# Design review: a minibinder against a DUF2889 domain protein

The binder covers an exposed strand edge and the neighbouring helices of its target, a DUF2889 domain-containing protein from Carboxydocella. The binder's second strand pairs with that edge through backbone hydrogen bonds, its helix lies against the target's helices, and a loop after the strand covers one end of the site.

Target sequence: MAEFSRTMQADFKKISSEVIQAELSICDRYHDIRLLLFIGLPDYEITRVEASFHRTPSPYCPLIETKLKQLVGVRVARGLNRTLNQLFSGSEGCINMKNLLAAFLPLVINTHLVSGASSEEEALETVARELAGTCVGYPPRPSD

Starting binder, 64 residues long: FIEELTRRQVAAALRALGYNLASEPIIEVRGTKDDDGVFSLRVIVHLEFAPDTDPFLGIPRPDQ

Structure prediction before any mutation:
């Protein structure tokens, strides 16, 4: 029997030839937080971050928003998890933002590469190559 | 195929978070194209936490 449930969601859409929009959310008993990120192509640079705090367990969300704005200029690339850990160190609401971003933000690469691929096989190989070392599901290749 | 790859990627990322879950995460992935041919990717994760879980962090509560 579960005591608490949580829904985490990500929606990625290529809104122009050079921008992918990411809408991320975390919703549970104590949280209803939505992030809107714009990621520039082809280097996957975060160019804009907006946050909406519809429900939080604490009135001190401004600290989280300040850290979120520091994402501007960060690239979704090798080293992302280290950057997220550095920005969101601490146990307050920051770990939830780190978890949301770490779980979903790399999927912007999946969205971009699938949009440009001519076949499913090409998309799969490209995603595996480009994501190597960026998350647990894609460890660094031994010969790299 | 891309939806299954994405599901595995998300599942691995979730395992790295250390959540104290009562059941396996439910991960829904949907790739669609709209009328303009624009590809969109949606991922929805439903998590059920075990009773001895910190409701803010999602990890086992230190029982003190």
């Amino acid at each position: 029997m579960a005591e608490f449930s949580r829904t985490m969601q990500a929606d990625f859409k290529k809104i122009s030839s050079e921008v992918i929009q990411a809408e991320l959310s975390i919703c549970d008993r104590y949280h209803d937080i939505r992030l809107l990120l714009f990621i520039g192509l082809p280097d996957y640079e975060i160019t804009r971050v907006e946050a909406s705090f519809h429900r939080t367990p604490s009135p001190y969300c401004p600290l989280i928003e300040t850290k979120l704005k520091q994402l501007v200029g960060v690239r979704v690339a090798r080293g992302l998890n280290r950057t997220l850990n550095q920005l969101f160190s601490g146990s307050e609401g920051c770990i939830n933002m780190k978890n949301l971003l770490a779980a979903f933000l790399p999927l912007v690469i999946n969205t971009h590469l699938v949009s440009g691929a001519s076949s499913e096989e090409e998309a799969l190989e490209t995603v595996a190559r480009e994501l190597a070392g960026t998350c647990v599901g894609y460890p660094p290749r031994p010969s790299d | 195929f891309i939806e299954e790859l994405t599901r595995r990627q998300v599942a691995a990322a979730l395992r790295a978070l250390g959540y104290n879950l009562a059941s396996e995460p439910i991960i829904e992935v949907r790739g669609t194209k709209d009328d303009d041919g624009v590809f969109s990717l949606r991922v929805i994760v439903h998590l059920e936490f075990a009773p001895d879980t910190d409701p803010f962090l999602g990890i086992p509560r230190p029982d003190q």

All structures and binding effects described here come from a structure prediction model, not from laboratory experiments. Each variant is made from, and compared with, the best design so far, called the template.

## The paired strand and the loop beyond it

E48->D is predicted to bind about as well as the starting template. The shorter side chain keeps its negative charge and still rests against target A2, so the length of glutamate appears unnecessary.

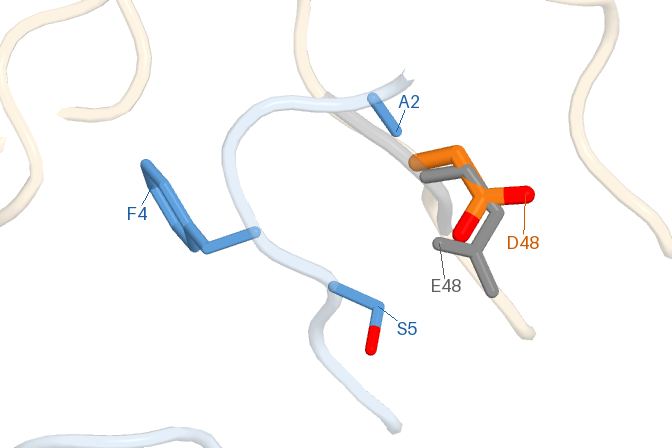
E48->D is shown with target A2, F4 and S5, with the old side chain gray, the new one orange and the target residues blue. Dashes in these pictures mark polar contacts in a single prediction; the text goes by what most predictions agree on, which may be fewer bonds.

I44->Y performs on a par with the template in silico. Isoleucine touches target Q9, and tyrosine reaches target T7 as well. Covering more of these polar residues seems to add little.

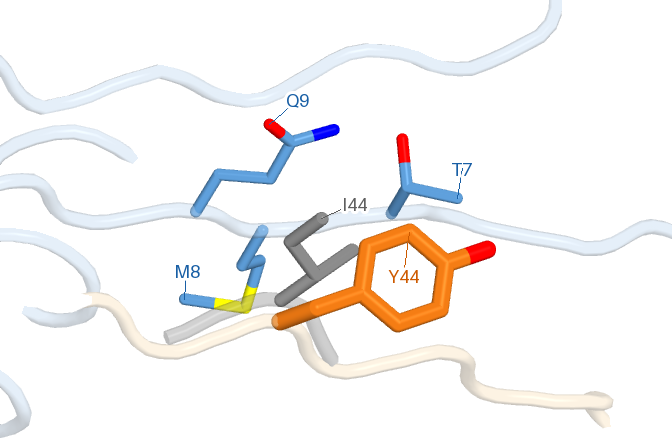
I44->Y is shown beside target T7, M8 and Q9.

With R42->Y, predicted binding is essentially unchanged. Arginine's salt bridge to target D11 gives way to a hydrogen bond with target Q9, while the ring still leans on target D11. One polar interaction may be compensating for the other.

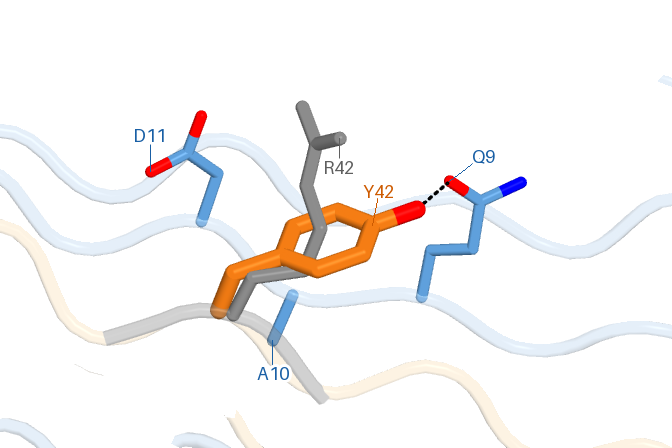
R42->Y appears with target Q9, A10 and D11.

V45->E + L47->T + E48->L is predicted to bind worse. Positions 45 and 47 keep their backbone hydrogen bonds, but the former loses its packing against target M8 and F104, and the latter against target R6. Binder L48 leaves target A2 and only grazes target F4 and S5. A charge facing a hydrophobic patch is a plausible cause, although the edits are not tested separately.

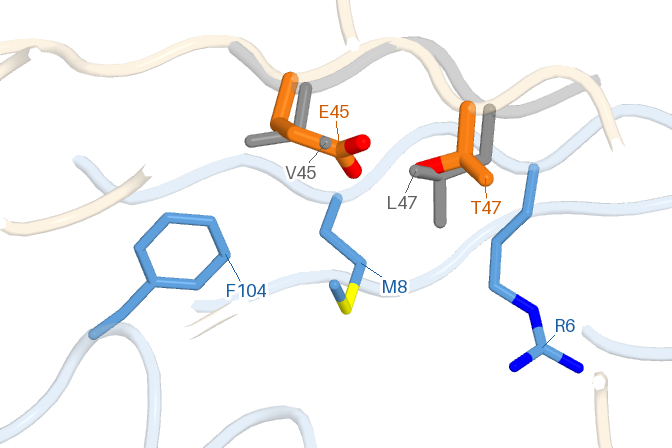
V45->E + L47->T is shown with target R6, M8 and F104.

P51->A makes no appreciable difference in silico. The loop proline only brushes target M1, and alanine is just as loosely placed near target M1 and E3. None of the edits so far is kept.

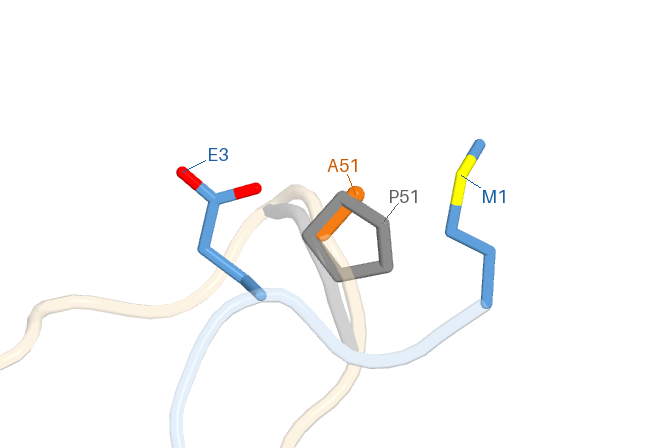
P51->A appears near target M1 and E3.

## The helix and the strand alongside it

The variant F1->L + L17->F + F49->L matches the template in silico. Position 1 moves from target L124 to target E120, forming a backbone hydrogen bond there. Binder F17 extends from target N99 onto A102 and A103, while binder L49 stays paired with target F4 but no longer lies against target R6. Binder Y19 also loses its hydrogen bonds, so gains and losses may cancel.

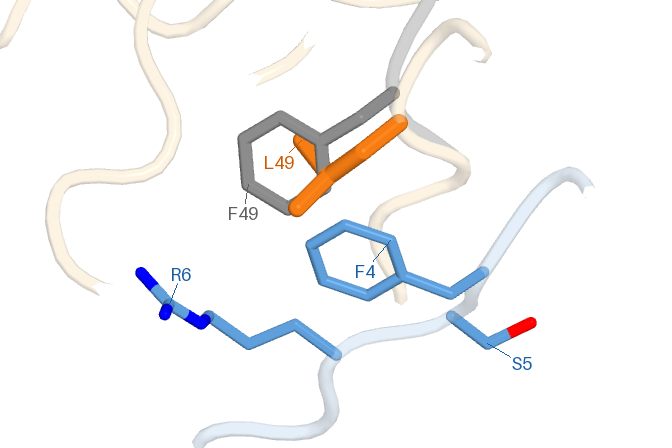
F49->L is drawn with target F4, S5 and R6.

L5->Y + T6->F + I44->M is predicted to bind neither better nor worse. Binder Y5 keeps target V127 but loses target L124, and binder F6 meets target N110 and V114 in place of L107. Methionine at 44 retains only a light touch on the target strand. The larger helix side chains appear to redistribute the packing without improving it.

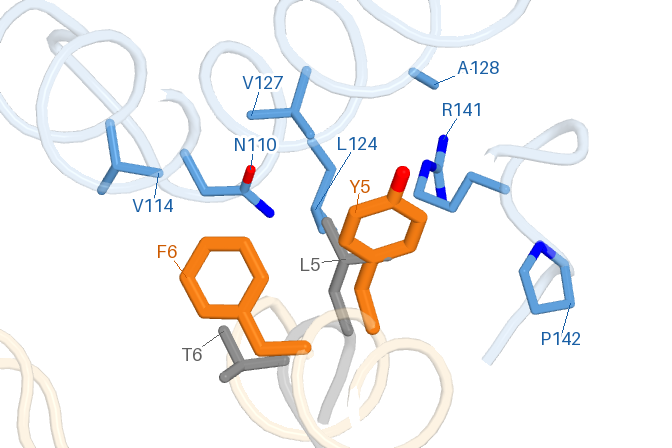
L5->Y + T6->F is shown among target residues including N110, V114, L124 and V127.

L17->M leaves predicted binding about where it was. Methionine sits against target N99 as leucine does, which suggests that a flexible, unbranched chain serves equally well here.

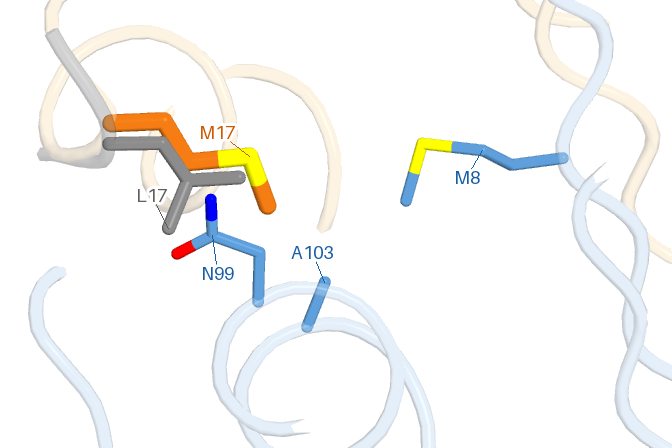
L17->M appears with target M8, N99 and A103.

For S40->W, performance in silico is level with the template. Serine hardly reaches the target, whereas tryptophan lies along target K13, and binder F39 gains backbone pairing with target K14. The contacts do not explain why these additions bring no benefit.

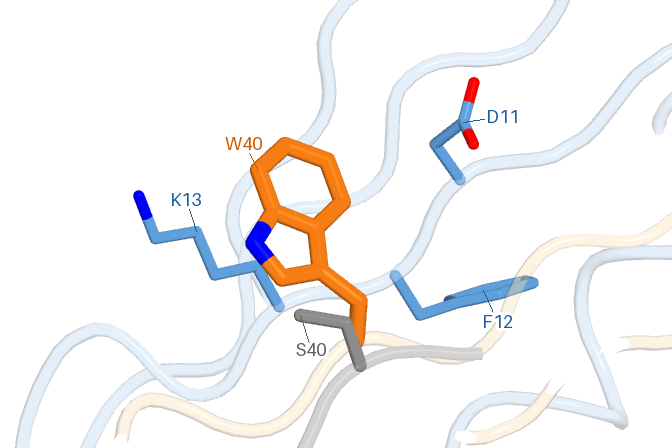
S40->W is drawn beside target D11, F12 and K13.

L17->I is predicted to bind much like the template. Isoleucine preserves the contact with target N99, while nearby binder Y19 gives up its hydrogen bond to that residue and touches target M8. Position 17 seems to accept hydrophobic side chains of several shapes.

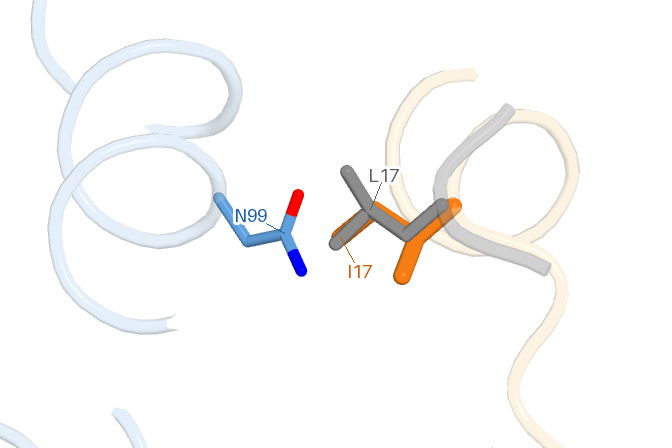
L17->I is shown next to target N99.

Combining F1->Y + Y19->M + S40->V produces no clear change in predicted binding. Tyrosine at 1 largely slips off target L124, and methionine at 19 loses the hydrogen bonds to target R6 and N99. Valine at 40 settles against target D11 and K13, and binder D34 forms a salt bridge with target K13, possibly offsetting those losses.

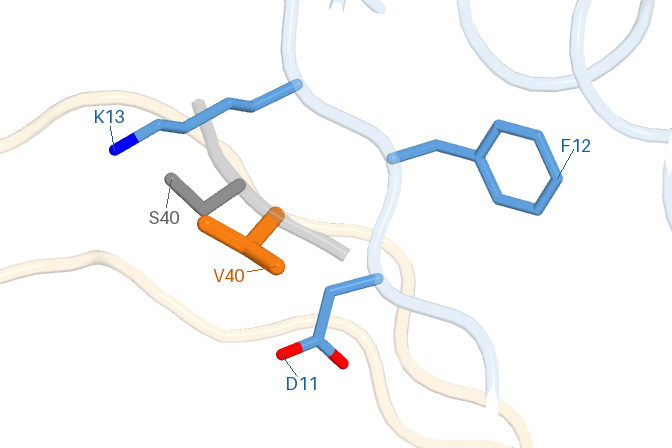
S40->V appears with target D11, F12 and K13.

F1->Y + F39->Q + V43->I roughly equals the template in silico. Here binder Y1 moves from target L124 to S119 and E120. Glutamine at 39 pairs with the backbone of target K14 but lacks the ring's contacts with target T111, V114 and S115. Isoleucine at 43 reaches beyond target F104 to A10, F12 and L107, so hydrophobic packing gained here may replace what is lost at 39.

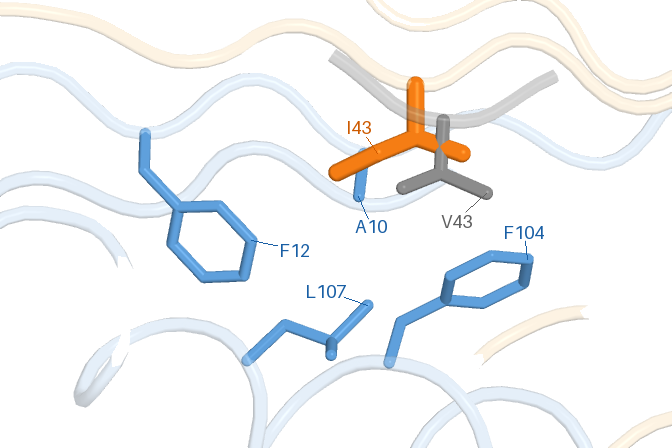
V43->I is drawn among target A10, F12, F104 and L107.

V45->W is predicted to bind comparably to the template. Tryptophan keeps the backbone pairing and the contacts with target M8 and F104, and adds target A103. Alongside the earlier glutamate variant, this suggests that hydrophobic character matters more than size at 45. The starting design remains the template.

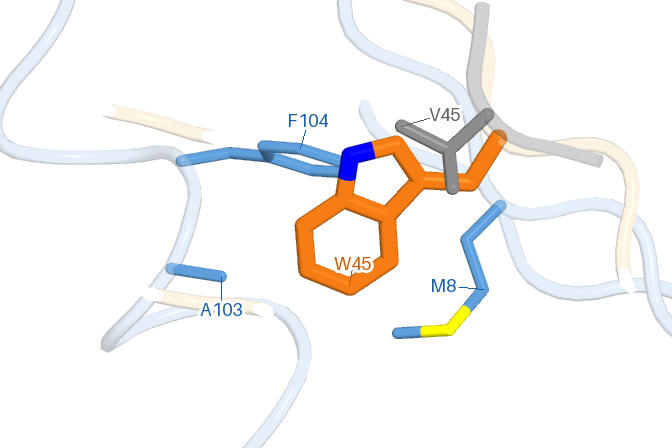
V45->W is shown with target M8, A103 and F104.

## The N-terminal end of the helix

T6->V outperforms the template in silico. Both residues touch target L107, but valine replaces threonine's hydroxyl with a methyl group, which probably suits a leucine neighbour and avoids the cost of shielding a polar group from water. Binder I2 also gains contact with target E120 and L124. The earlier phenylalanine at 6 loses target L107, so small size may matter too. This variant becomes the template.

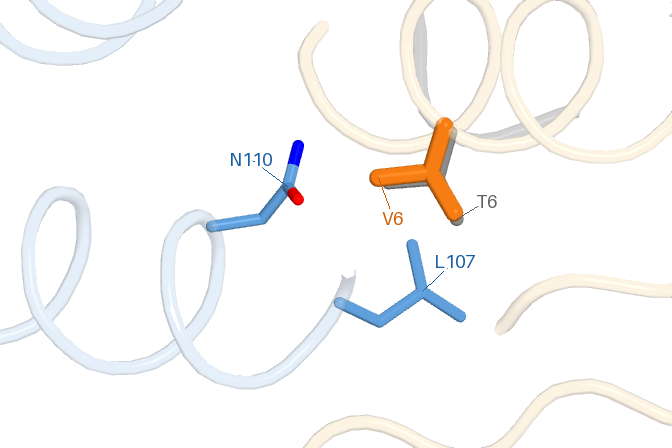
T6->V appears beside target L107 and N110.

F1->M + I2->L + K33->R is predicted to bind far better than that template. Methionine at 1 keeps the backbone hydrogen bond to target E120 and rests on that residue instead of target L124. Leucine at 2 retains target V114 and L124, adds target A123, and trades packing on target E120 for a backbone hydrogen bond. On the binder's first strand, where lysine has no lasting contact, arginine donates a hydrogen bond to the backbone of target V114. Together the edits may secure this end of the interface, though none can be credited alone. All are carried forward.

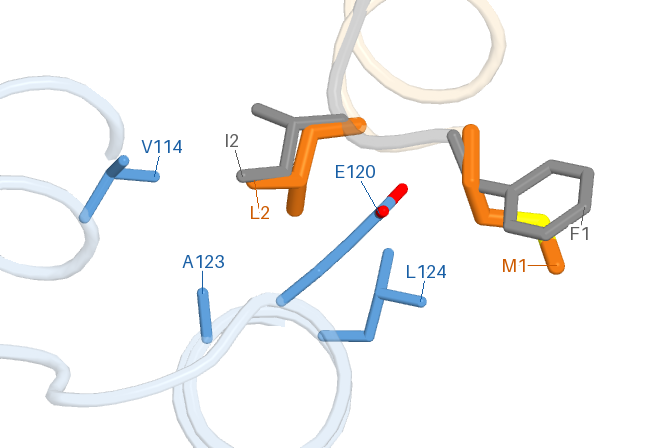
F1->M + I2->L is shown with target V114, E120, A123 and L124.

## The hydrophobic centre and its flanks

Y19->M + V43->W + L57->S underperforms the new template by a wide margin in silico. Position 19 loses its hydrogen bond to target R6. Serine at 57 keeps target E92 but loses target I95, and binder D54 ends up near the like charge of target E92. Tryptophan at 43 spreads from target F104 onto A10, F12 and L107, as the tolerated isoleucine does, yet binder A13, R33 and V45 lose contacts elsewhere. Its bulk may push the partners apart, or the weakened loop may be responsible. The template stays unchanged.

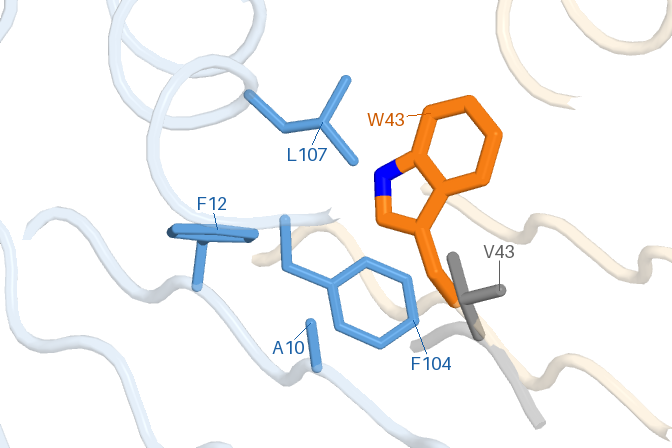
V43->W is drawn among target A10, F12, F104 and L107.

With L5->M, the design is predicted to bind about the same. Methionine keeps leucine's contact with target L124 and also reaches target Y138, apparently to little effect. The edit is not kept.

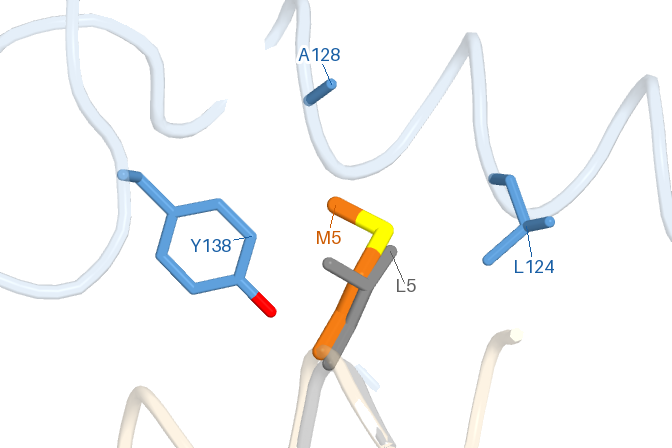
L5->M appears with target L124, A128 and Y138.

## The whole interface

The best design overall carries F1->M + I2->L + T6->V + K33->R and is predicted to bind far better than the start, with a confidently modelled interface.

Final binder: MLEELVRRQVAAALRALGYNLASEPIIEVRGTRDDDGVFSLRVIVHLEFAPDTDPFLGIPRPDQ

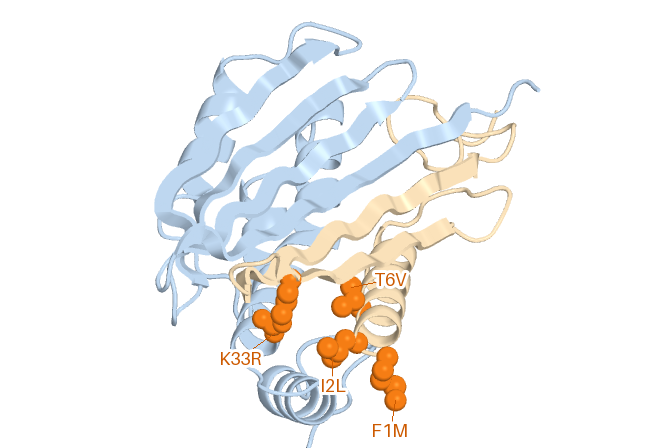
The final complex is shown with the target pale blue, the binder pale orange and the side chains that differ from the start as orange spheres.

The predictions favor a strand whose positions 41, 43, 45, 47 and 49 pair with the backbone of target F12, A10, M8, R6 and F4. Pairing alone appears insufficient: the side chains at 43 and 45 should also offer hydrophobic surface to target F104. Valine or isoleucine fits at 43, while 45 accepts even tryptophan. In the following loop, the best design keeps P55 and F56 against target Y30, and L57 against target I95.

The predicted gains lie along the target's helices. A small nonpolar residue at binder position 6, facing target L107, is the only improvement traced to a single edit. The largest comes from methionine at 1, leucine at 2 and arginine at 33 together, gathered around target V114, E120, A123 and L124.

The substitutions tried at binder positions 5, 17, 40, 42, 44 and 51 leave predicted binding much the same, even where they add contacts. The changes to avoid are a charge at 45, small polar residues at 47 or 57, and tryptophan at 43, with the caution that each is seen only in combination with other edits.